The target, a bacterial GIY-YIG domain-containing protein: MWYVYLLRCADATLYCGVTTDMERRLREHNAGSRGAKYTRARRPVELVCCVAQPDASSACRLEREVKQRPRAEKAAFLLARAERPPEEE

The starting binder, a nanobody (VHH): EVQLVESGGGLVQPGGSLTLSCAASGFVSSIKVMAWYRQAPGKKRELVAGILRSGETFYMDSVKGRFTISRDNAKNSVYLQMNSLRAEDTAVYYCAANTLLGNRSRFYWGQGTLVTVSS

Backbone model:
Amino acid sequence: MWYVYLLRCADATLYCGVTTDMERRLREHNAGSRGAKYTRARRPVELVCCVAQPDASSACRLEREVKQRPRAEKAAFLLARAERPPEEE
Amino acid sequence: EVQLVESGGGLVQPGGSLTLSCAASGFVSSIKVMAWYRQAPGKKRELVAGILRSGETFYMDSVKGRFTISRDNAKNSVYLQMNSLRAEDTAVYYCAANTLLGNRSRFYWGQGTLVTVSS
């Protein structure tokens, strides 16, 4: 399962990324040398939201789209892609 | 592991108001976002409003100025105050919670509450 996620950094800026393991990636962003340069400079970071995608290609496409949105729209844009129970049943 | 129960739907006249409630239970500490979605007959489900763990709120353009989302952390509940209702607001409204639990992010959904705006 691929996830597209949004983090809030200590300076209130947002970071968008993709991963297959959100808990590991969040730990990496907050500790050690494996996080992104951007977030290492702006620790601590916290998860804002996280949306599943079926594959890496769709996750990367969504990540690019989220990065292009104004800051105020990023969370709403990502959350609009959330799974729906009636369609999924 | 998270259960959501919506209430407050009903029939109202155009220009009227309703307040929807959503109570969360279970592993509520894992919740990052609480949000409302809606689905009108024959349409895709759409995001309406949400509230982040930080308290920051967001709204779709079609409801800005008319709808207000709020949260009561002591009750693990969110509310959607809907004012100046229009026929196009008619839909089943779903409460949703975006969680991180273990290595997985997940969405939990309520069963929905019907809002009908009709003369």
């Amino acid at each position: 399962m691929w996830y597209v996620y949004l983090l809030r950094c200590a300076d209130a800026t947002l970071y968008c990324g993709v991963t297959t393991d959100m808990e590991r990636r969040l730990r990496e962003h907050n500790a050690g040398s494996r996080g992104a340069k951007y977030t290492r400079a702006r620790r601590p970071v916290e998860l804002v939201c996280c949306v599943a995608q079926p594959d890496a290609s769709s996750a990367c496409r969504l990540e690019r789209e989220v990065k292009q949105r104004p800051r105020a729209e990023k969370a709403a844009f990502l959350l609009a892609r959330a799974e729906r129970p009636p369609e999924e049943e | 592991e998270v259960q959501l129960v919506e209430s407050g739907g009903g029939l109202v006249q155009p220009g009227g108001s309703l307040t929807l409630s959503c109570a969360a239970s279970g592993f509520v500490s894992s919740i990052k976002v609480m949000a409302w979605y809606r689905q009108a007959p024959g349409k895709k489900r759409e995001l309406v409003a949400g509230i982040l763990r930080s308290g920051e709120t967001f709204y779709m353009d079609s409801v800005k100025g008319r709808f207000t989302i709020s949260r009561d952390n002591a009750k693990n509940s969110v509310y959607l105050q809907m004012n100046s209702l229009r026929a196009e607001d008619t839909a089943v409204y779903y409460c949703a919670a975006n969680t991180l639990l273990g290595n997985r992010s997940r969405f939990y959904w309520g069963q929905g509450t019907l809002v009908t705006v009709s003369s």

The site combines a largely nonpolar target strand, Leu47 to Val51, with a helix bearing Ala75, Ala76 and Leu79. It also includes the target's positively charged Arg8 and Arg71, along with Tyr3 and the stretch from Asp21 to Glu23. Numbering runs sequentially along each chain, following no antibody scheme.

All structures and effects here are computed predictions, and none has been confirmed by experiment. Every replacement is in the binder, and each mutant is built from and compared with the incumbent, the best design so far.

Would Leu52Glu + Ser105Ala change how the starting design binds the target? Yes, it is predicted to bind more strongly, and this mutant becomes the incumbent. In CDR2, Leu52 rests against target Val48 and Ala75, whereas Glu52 keeps Val48 and forms a salt bridge with target Arg8. In CDR3, Ala105 gives up serine's hydrogen bond to the target's Cys50 backbone but still lies against Tyr3 and Cys50. Binder Asn98 also gains contact with target Leu79. The new charge pair plausibly helps, though neither replacement is tested alone.

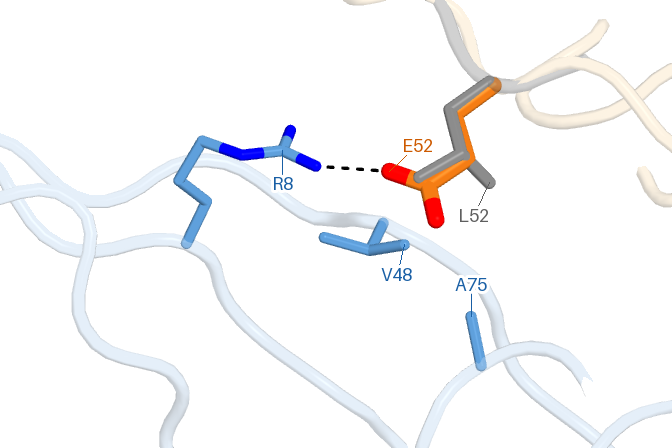
Leu52Glu is shown with the old side chain in gray, the new one in orange, and target Arg8, Val48 and Ala75 in blue. Dashes in these pictures mark polar contacts in a single prediction; the text follows the consensus of the predictions, so the two can differ.

Is Leu100Ile an improvement over the incumbent? No, it is a predicted step backward and is dropped. This CDR3 leucine sits against target Met22 and Leu47, and isoleucine keeps both while adding Cys50. The contacts do not explain the loss, although branching nearer the backbone may suit the loop less well.

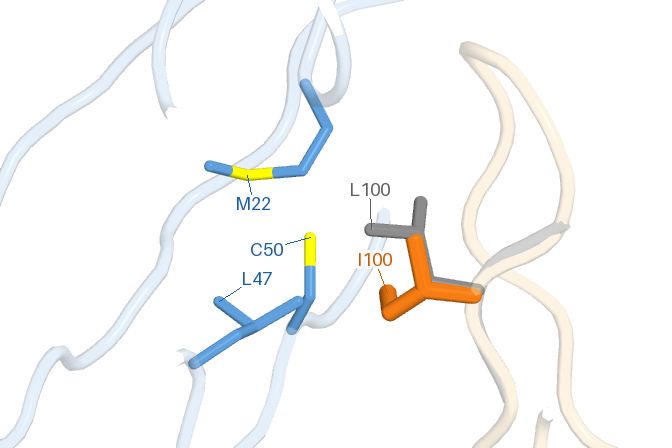
Leu100Ile is shown with target Met22, Leu47 and Cys50.

What is the net effect of Glu52Trp on binding? A large loss is predicted, so Glu52 stays. Tryptophan touches target Leu14, Val48 and Ala75 but forfeits the salt bridge to Arg8, and binder Asn98 loses target Leu79. Extra nonpolar surface seems a poor substitute for a matched charge here.

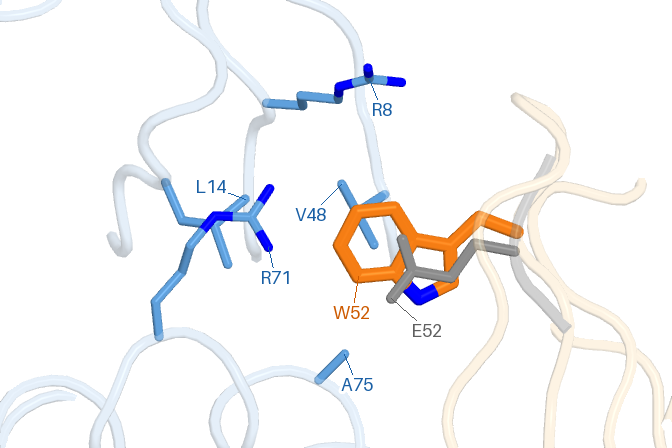
Glu52Trp is shown with target Arg8, Leu14, Val48, Arg71 and Ala75.

Does Phe58Leu + Phe107Gln bring about stronger binding? No, predicted binding weakens, and both phenylalanines remain. In CDR2, Leu58 keeps target Ala75 and Ala76 but no longer reaches Leu79. In CDR3, Phe107 covers target Val51, Leu79 and Ala82, of which glutamine retains only Ala82. A salt bridge forms between binder Arg106 and target Glu88, while that between binder Glu56 and target Arg71 disappears. Uncovering the nonpolar patch around Leu79 is a likely cost, but the two replacements' shares cannot be separated.

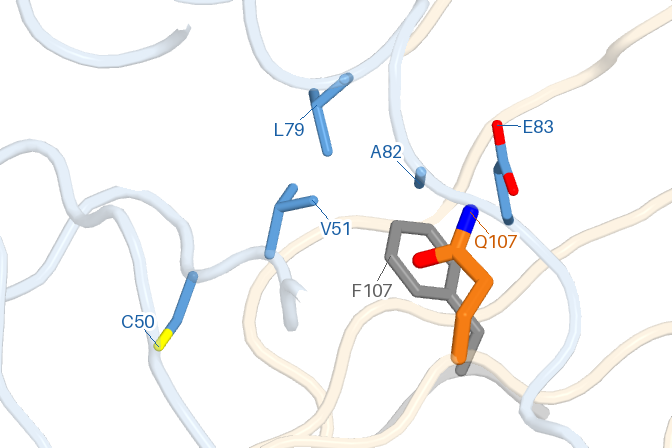
Phe107Gln is shown with target Val51, Leu79 and Ala82.

Would you expect Glu56Trp + Ala105Trp to destabilise the complex? Yes, it is predicted to be greatly destabilised, and the mutant is discarded. In the incumbent, Glu56 pairs with target Arg8 and Arg71, and Ala105 fits against target Tyr3 and Cys50. The mutant cannot be placed reliably on the target, so its contacts are unknown. Lost charge pairing, crowding at position 105, or both could be responsible.

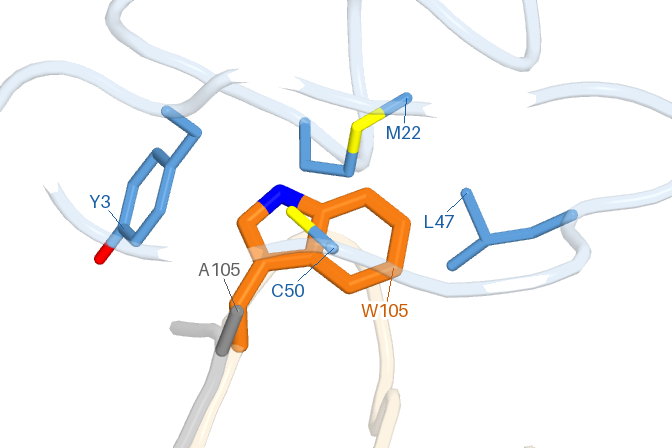
Ala105Trp is laid onto the incumbent's pose, with target Tyr3, Met22, Leu47 and Cys50.

Does Glu52Arg + Phe107Tyr gain or lose affinity? It loses a great deal of predicted affinity, and the incumbent stands. No trustworthy bound arrangement emerges. Arginine would put a positive charge where Glu52 pairs with target Arg8, and tyrosine would add a hydroxyl near target Val51, Leu79 and Ala82. Either might hurt, and this mutant alone cannot distinguish them.

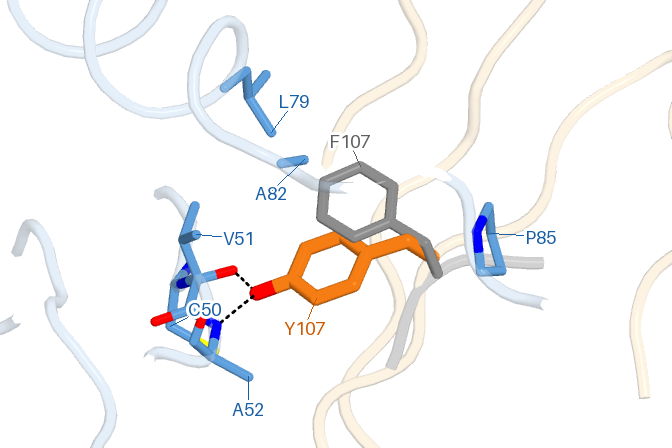
Phe107Tyr is shown with target Cys50, Val51, Ala52, Leu79, Ala82 and Pro85.

Would Val33Phe leave the nanobody binding any differently? Yes, it is predicted to bind far more weakly, so valine stays. Both side chains touch target Leu79 from CDR1, but with phenylalanine, binder Ser54 loses its hydrogen bond to target Arg8, Glu56 its salt bridge to target Arg71, and Asn98 its contact with target Leu79. The larger ring probably wedges the neighbouring surfaces out of position.

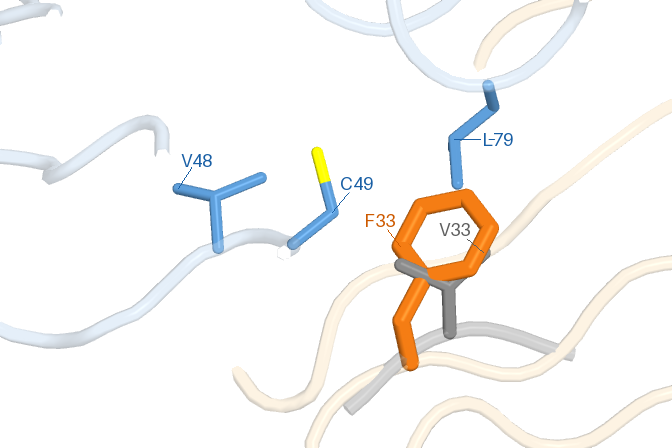
Val33Phe is shown with target Val48, Cys49 and Leu79.

Is Asn103Ser an improvement for binding the target? No, it is predicted to be on par, and the incumbent keeps Asn103. This CDR3 asparagine leans on target Asp21, while serine only grazes target Tyr3, Asp21, Met22 and Glu23. In this version of the loop, the asparagine's contact appears to contribute little.

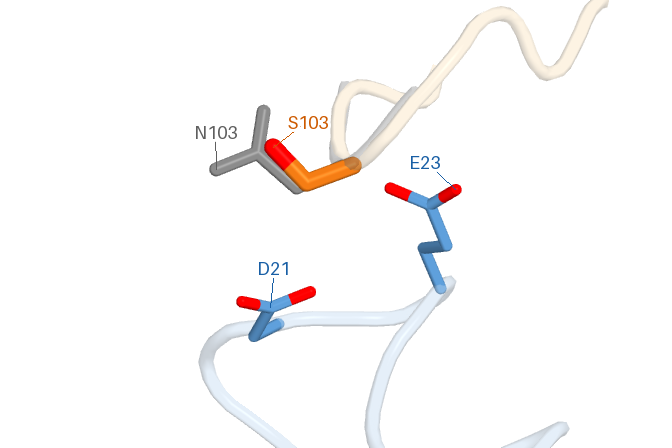
Asn103Ser is shown with target Asp21 and Glu23.

What is the net effect of Phe107Tyr on its own? A large loss in binding is predicted, and the replacement is rejected. Tyrosine keeps target Leu79 and Ala82 but loses Val51. The only chemical difference is a hydroxyl, which suggests that this nonpolar spot lacks either room or a hydrogen-bond partner for it. The earlier loss with Glu52Arg + Phe107Tyr therefore cannot simply be blamed on arginine.

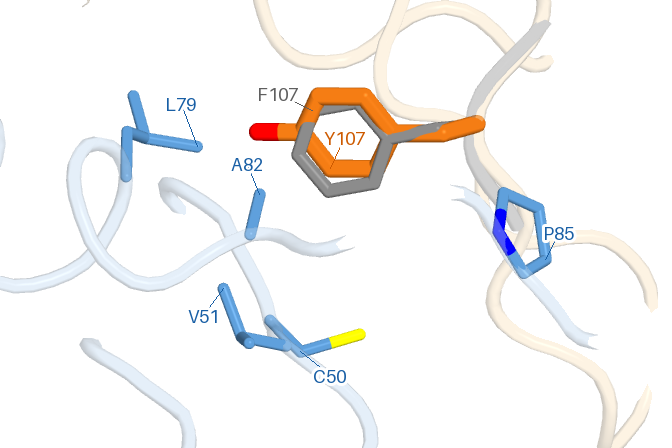
Phe107Tyr is shown with target Cys50, Val51, Leu79, Ala82 and Pro85.

Does Phe107Lys produce stronger binding than the incumbent's? No, modelled binding weakens sharply, and Phe107 is retained. The mutant's placement is too uncertain to read contacts from. A flexible, charged side chain is presumably ill suited to the surface of target Val51, Leu79 and Ala82, in keeping with the other polar replacements here.

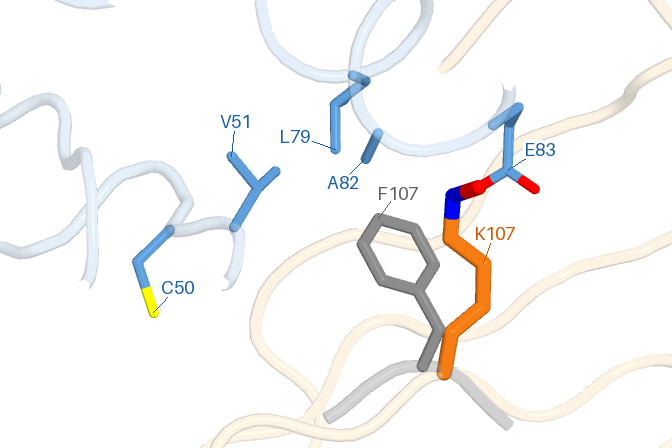
Phe107Lys is shown with target Val51, Leu79 and Ala82.

Would you expect Lys32Leu to destabilise the complex? No, it is predicted to be stabilised, and this mutant becomes the incumbent. Lysine in CDR1 touches target Leu47, whereas leucine touches both Leu47 and Cys49. Binder Asn103 also gains a backbone hydrogen bond to target Tyr3. Leucine probably suits the nonpolar strand because it covers it without bringing a charge along.

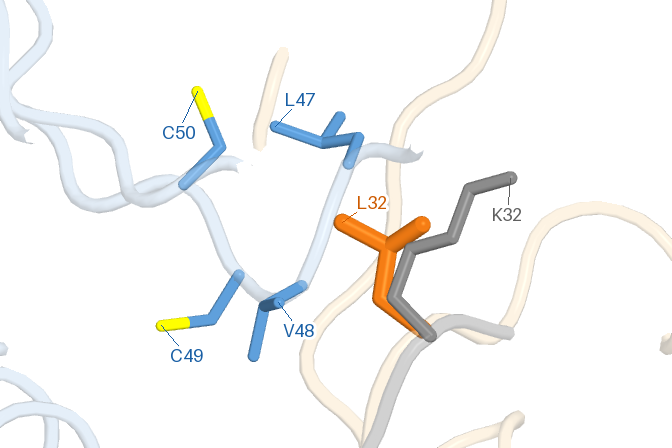
Lys32Leu is shown with target Leu47, Val48, Cys49 and Cys50.

Does Arg106Pro gain or lose affinity? Neither: predicted affinity is about the same, and Arg106 stays. Neither residue makes a lasting contact with the target from this CDR3 position. Elsewhere, binder Leu47 gains target Leu79 and binder Asn98 gains target Cys49, while the two contacts that arrived with Lys32Leu are lost. These shifts may roughly cancel.

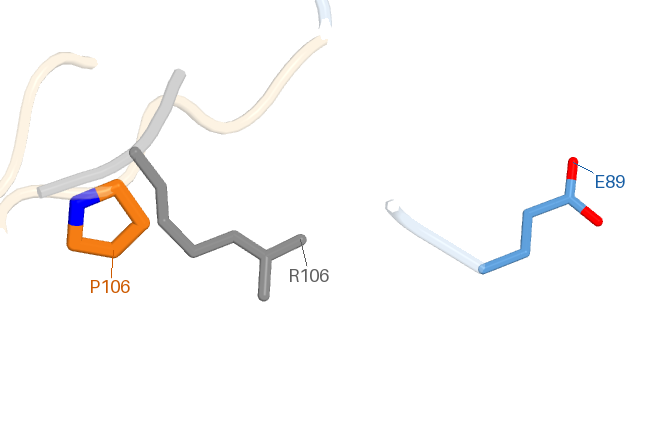
Arg106Pro is shown with target Glu89.

Would Gly102Asn make any difference to binding? Yes, stronger binding is predicted, and this mutant takes over as the incumbent. Glycine and asparagine alike only brush target Glu23. The change lies next door, where binder Asn103 gains hydrogen bonds with target Asp21 and Glu23, including the latter's backbone. Replacing a flexible glycine may settle CDR3 into a shape that lets its neighbour form them.

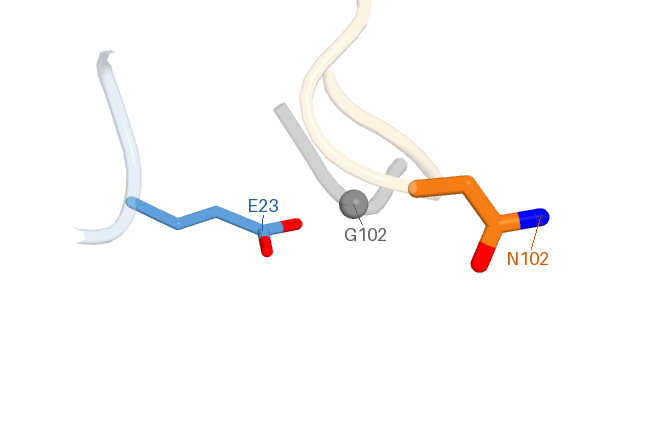
Gly102Asn is shown with target Glu23.

Is Phe58Ile an improvement over the incumbent? No, its predicted binding is comparable, and it is not carried forward. Isoleucine holds target Ala75 and Ala76 but lets go of Leu79, and binder Leu47 loses target Ala80. Reaching Leu79 from position 58 thus seems dispensable. This hints that glutamine was the costlier half of Phe58Leu + Phe107Gln, though both the side chain and the background differ.

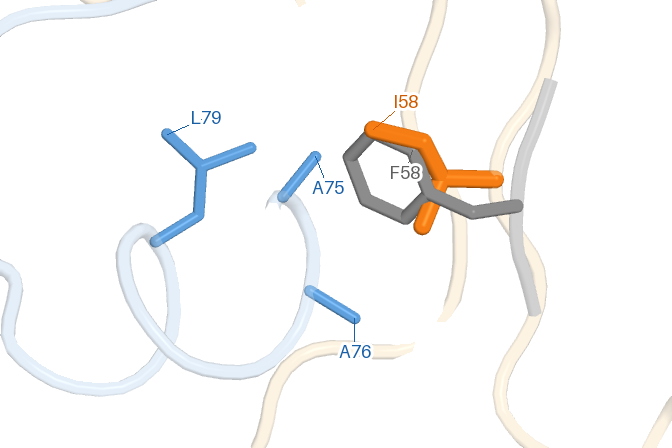
Phe58Ile is shown with target Ala75, Ala76 and Leu79.

What is the net effect of Leu32Phe? It brings a large loss in predicted binding, so Leu32 remains. The ring keeps target Leu47 but loses Cys49, which binder Val33 picks up. Binder Leu47 trades target Ala80 for Leu79, binder Ser54 and Glu56 both lose target Arg8, and binder Asp61 approaches the like-charged target Glu73. The bulkier residue seems to shift the nanobody at the expense of its polar contacts.

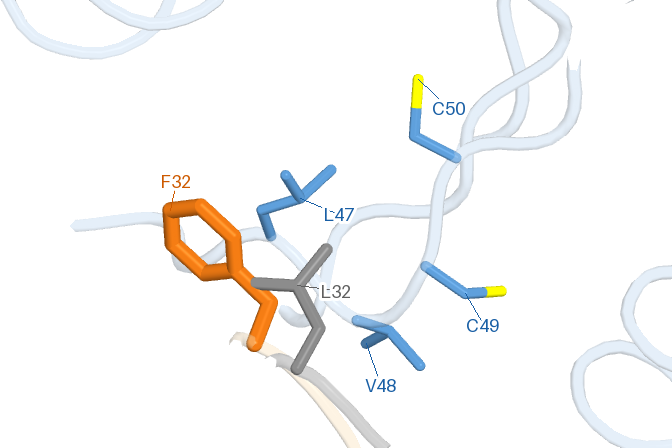
Leu32Phe is shown with target Leu47, Val48, Cys49 and Cys50.

Does Leu32Gly + Leu101Trp bring about stronger binding? No, predicted binding is far weaker, and neither replacement is kept. Glycine gives up target Leu47 and Cys49 and scarcely reaches Val48, while binder residue 101 only skims target Glu23 before and after. Binder Val33 and Asn98 gain packing against target Cys49 and Cys50 respectively, but binder Leu47 loses target Ala80, and Ser54 and Glu56 again lose target Arg8. The gap at position 32 is the likelier cause, though tryptophan may contribute.

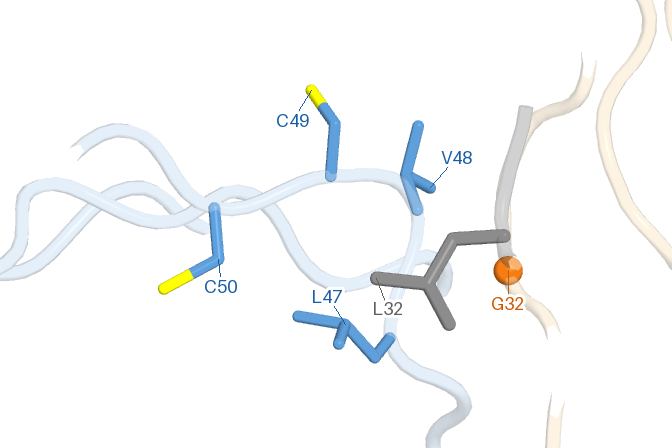
Leu32Gly is shown with target Leu47, Val48, Cys49 and Cys50.

The best design overall, predicted to bind far better than the start, carries Lys32Leu + Leu52Glu + Gly102Asn + Ser105Ala: EVQLVESGGGLVQPGGSLTLSCAASGFVSSILVMAWYRQAPGKKRELVAGIERSGETFYMDSVKGRFTISRDNAKNSVYLQMNSLRAEDTAVYYCAANTLLNNRARFYWGQGTLVTVSS

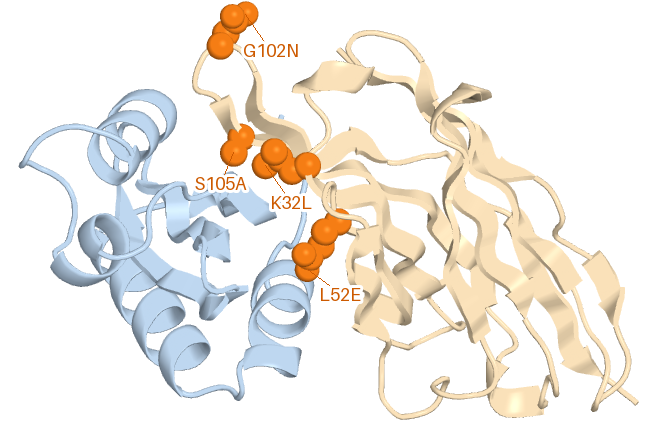
The whole final complex is shown with the target in pale blue, the binder in pale orange, and the side chains that differ from the start as orange spheres.

Against this target, the predictions favor closely fitted nonpolar side chains over the strand and helix. On the binder, that means Leu32 against target Leu47 and Cys49, a compact Val33 against target Leu79, Leu100 against target Met22 and Leu47, and Phe107 across target Val51, Leu79 and Ala82. The small Ala105 fits beside target Tyr3 and Cys50, while position 58 accepts phenylalanine or isoleucine.

Around this core, they favor the binder's acidic Glu52 and Glu56, with Ser54, facing target Arg8, and Glu56 also reaching target Arg71. They prefer asparagine to glycine at binder position 102, apparently for the hydrogen bonds its neighbour then makes. They disfavor phenylalanine's bulk at 32 or 33, polar or charged groups at 107, and trading the salt bridge at 52 for a large ring, even one that touches more of the target.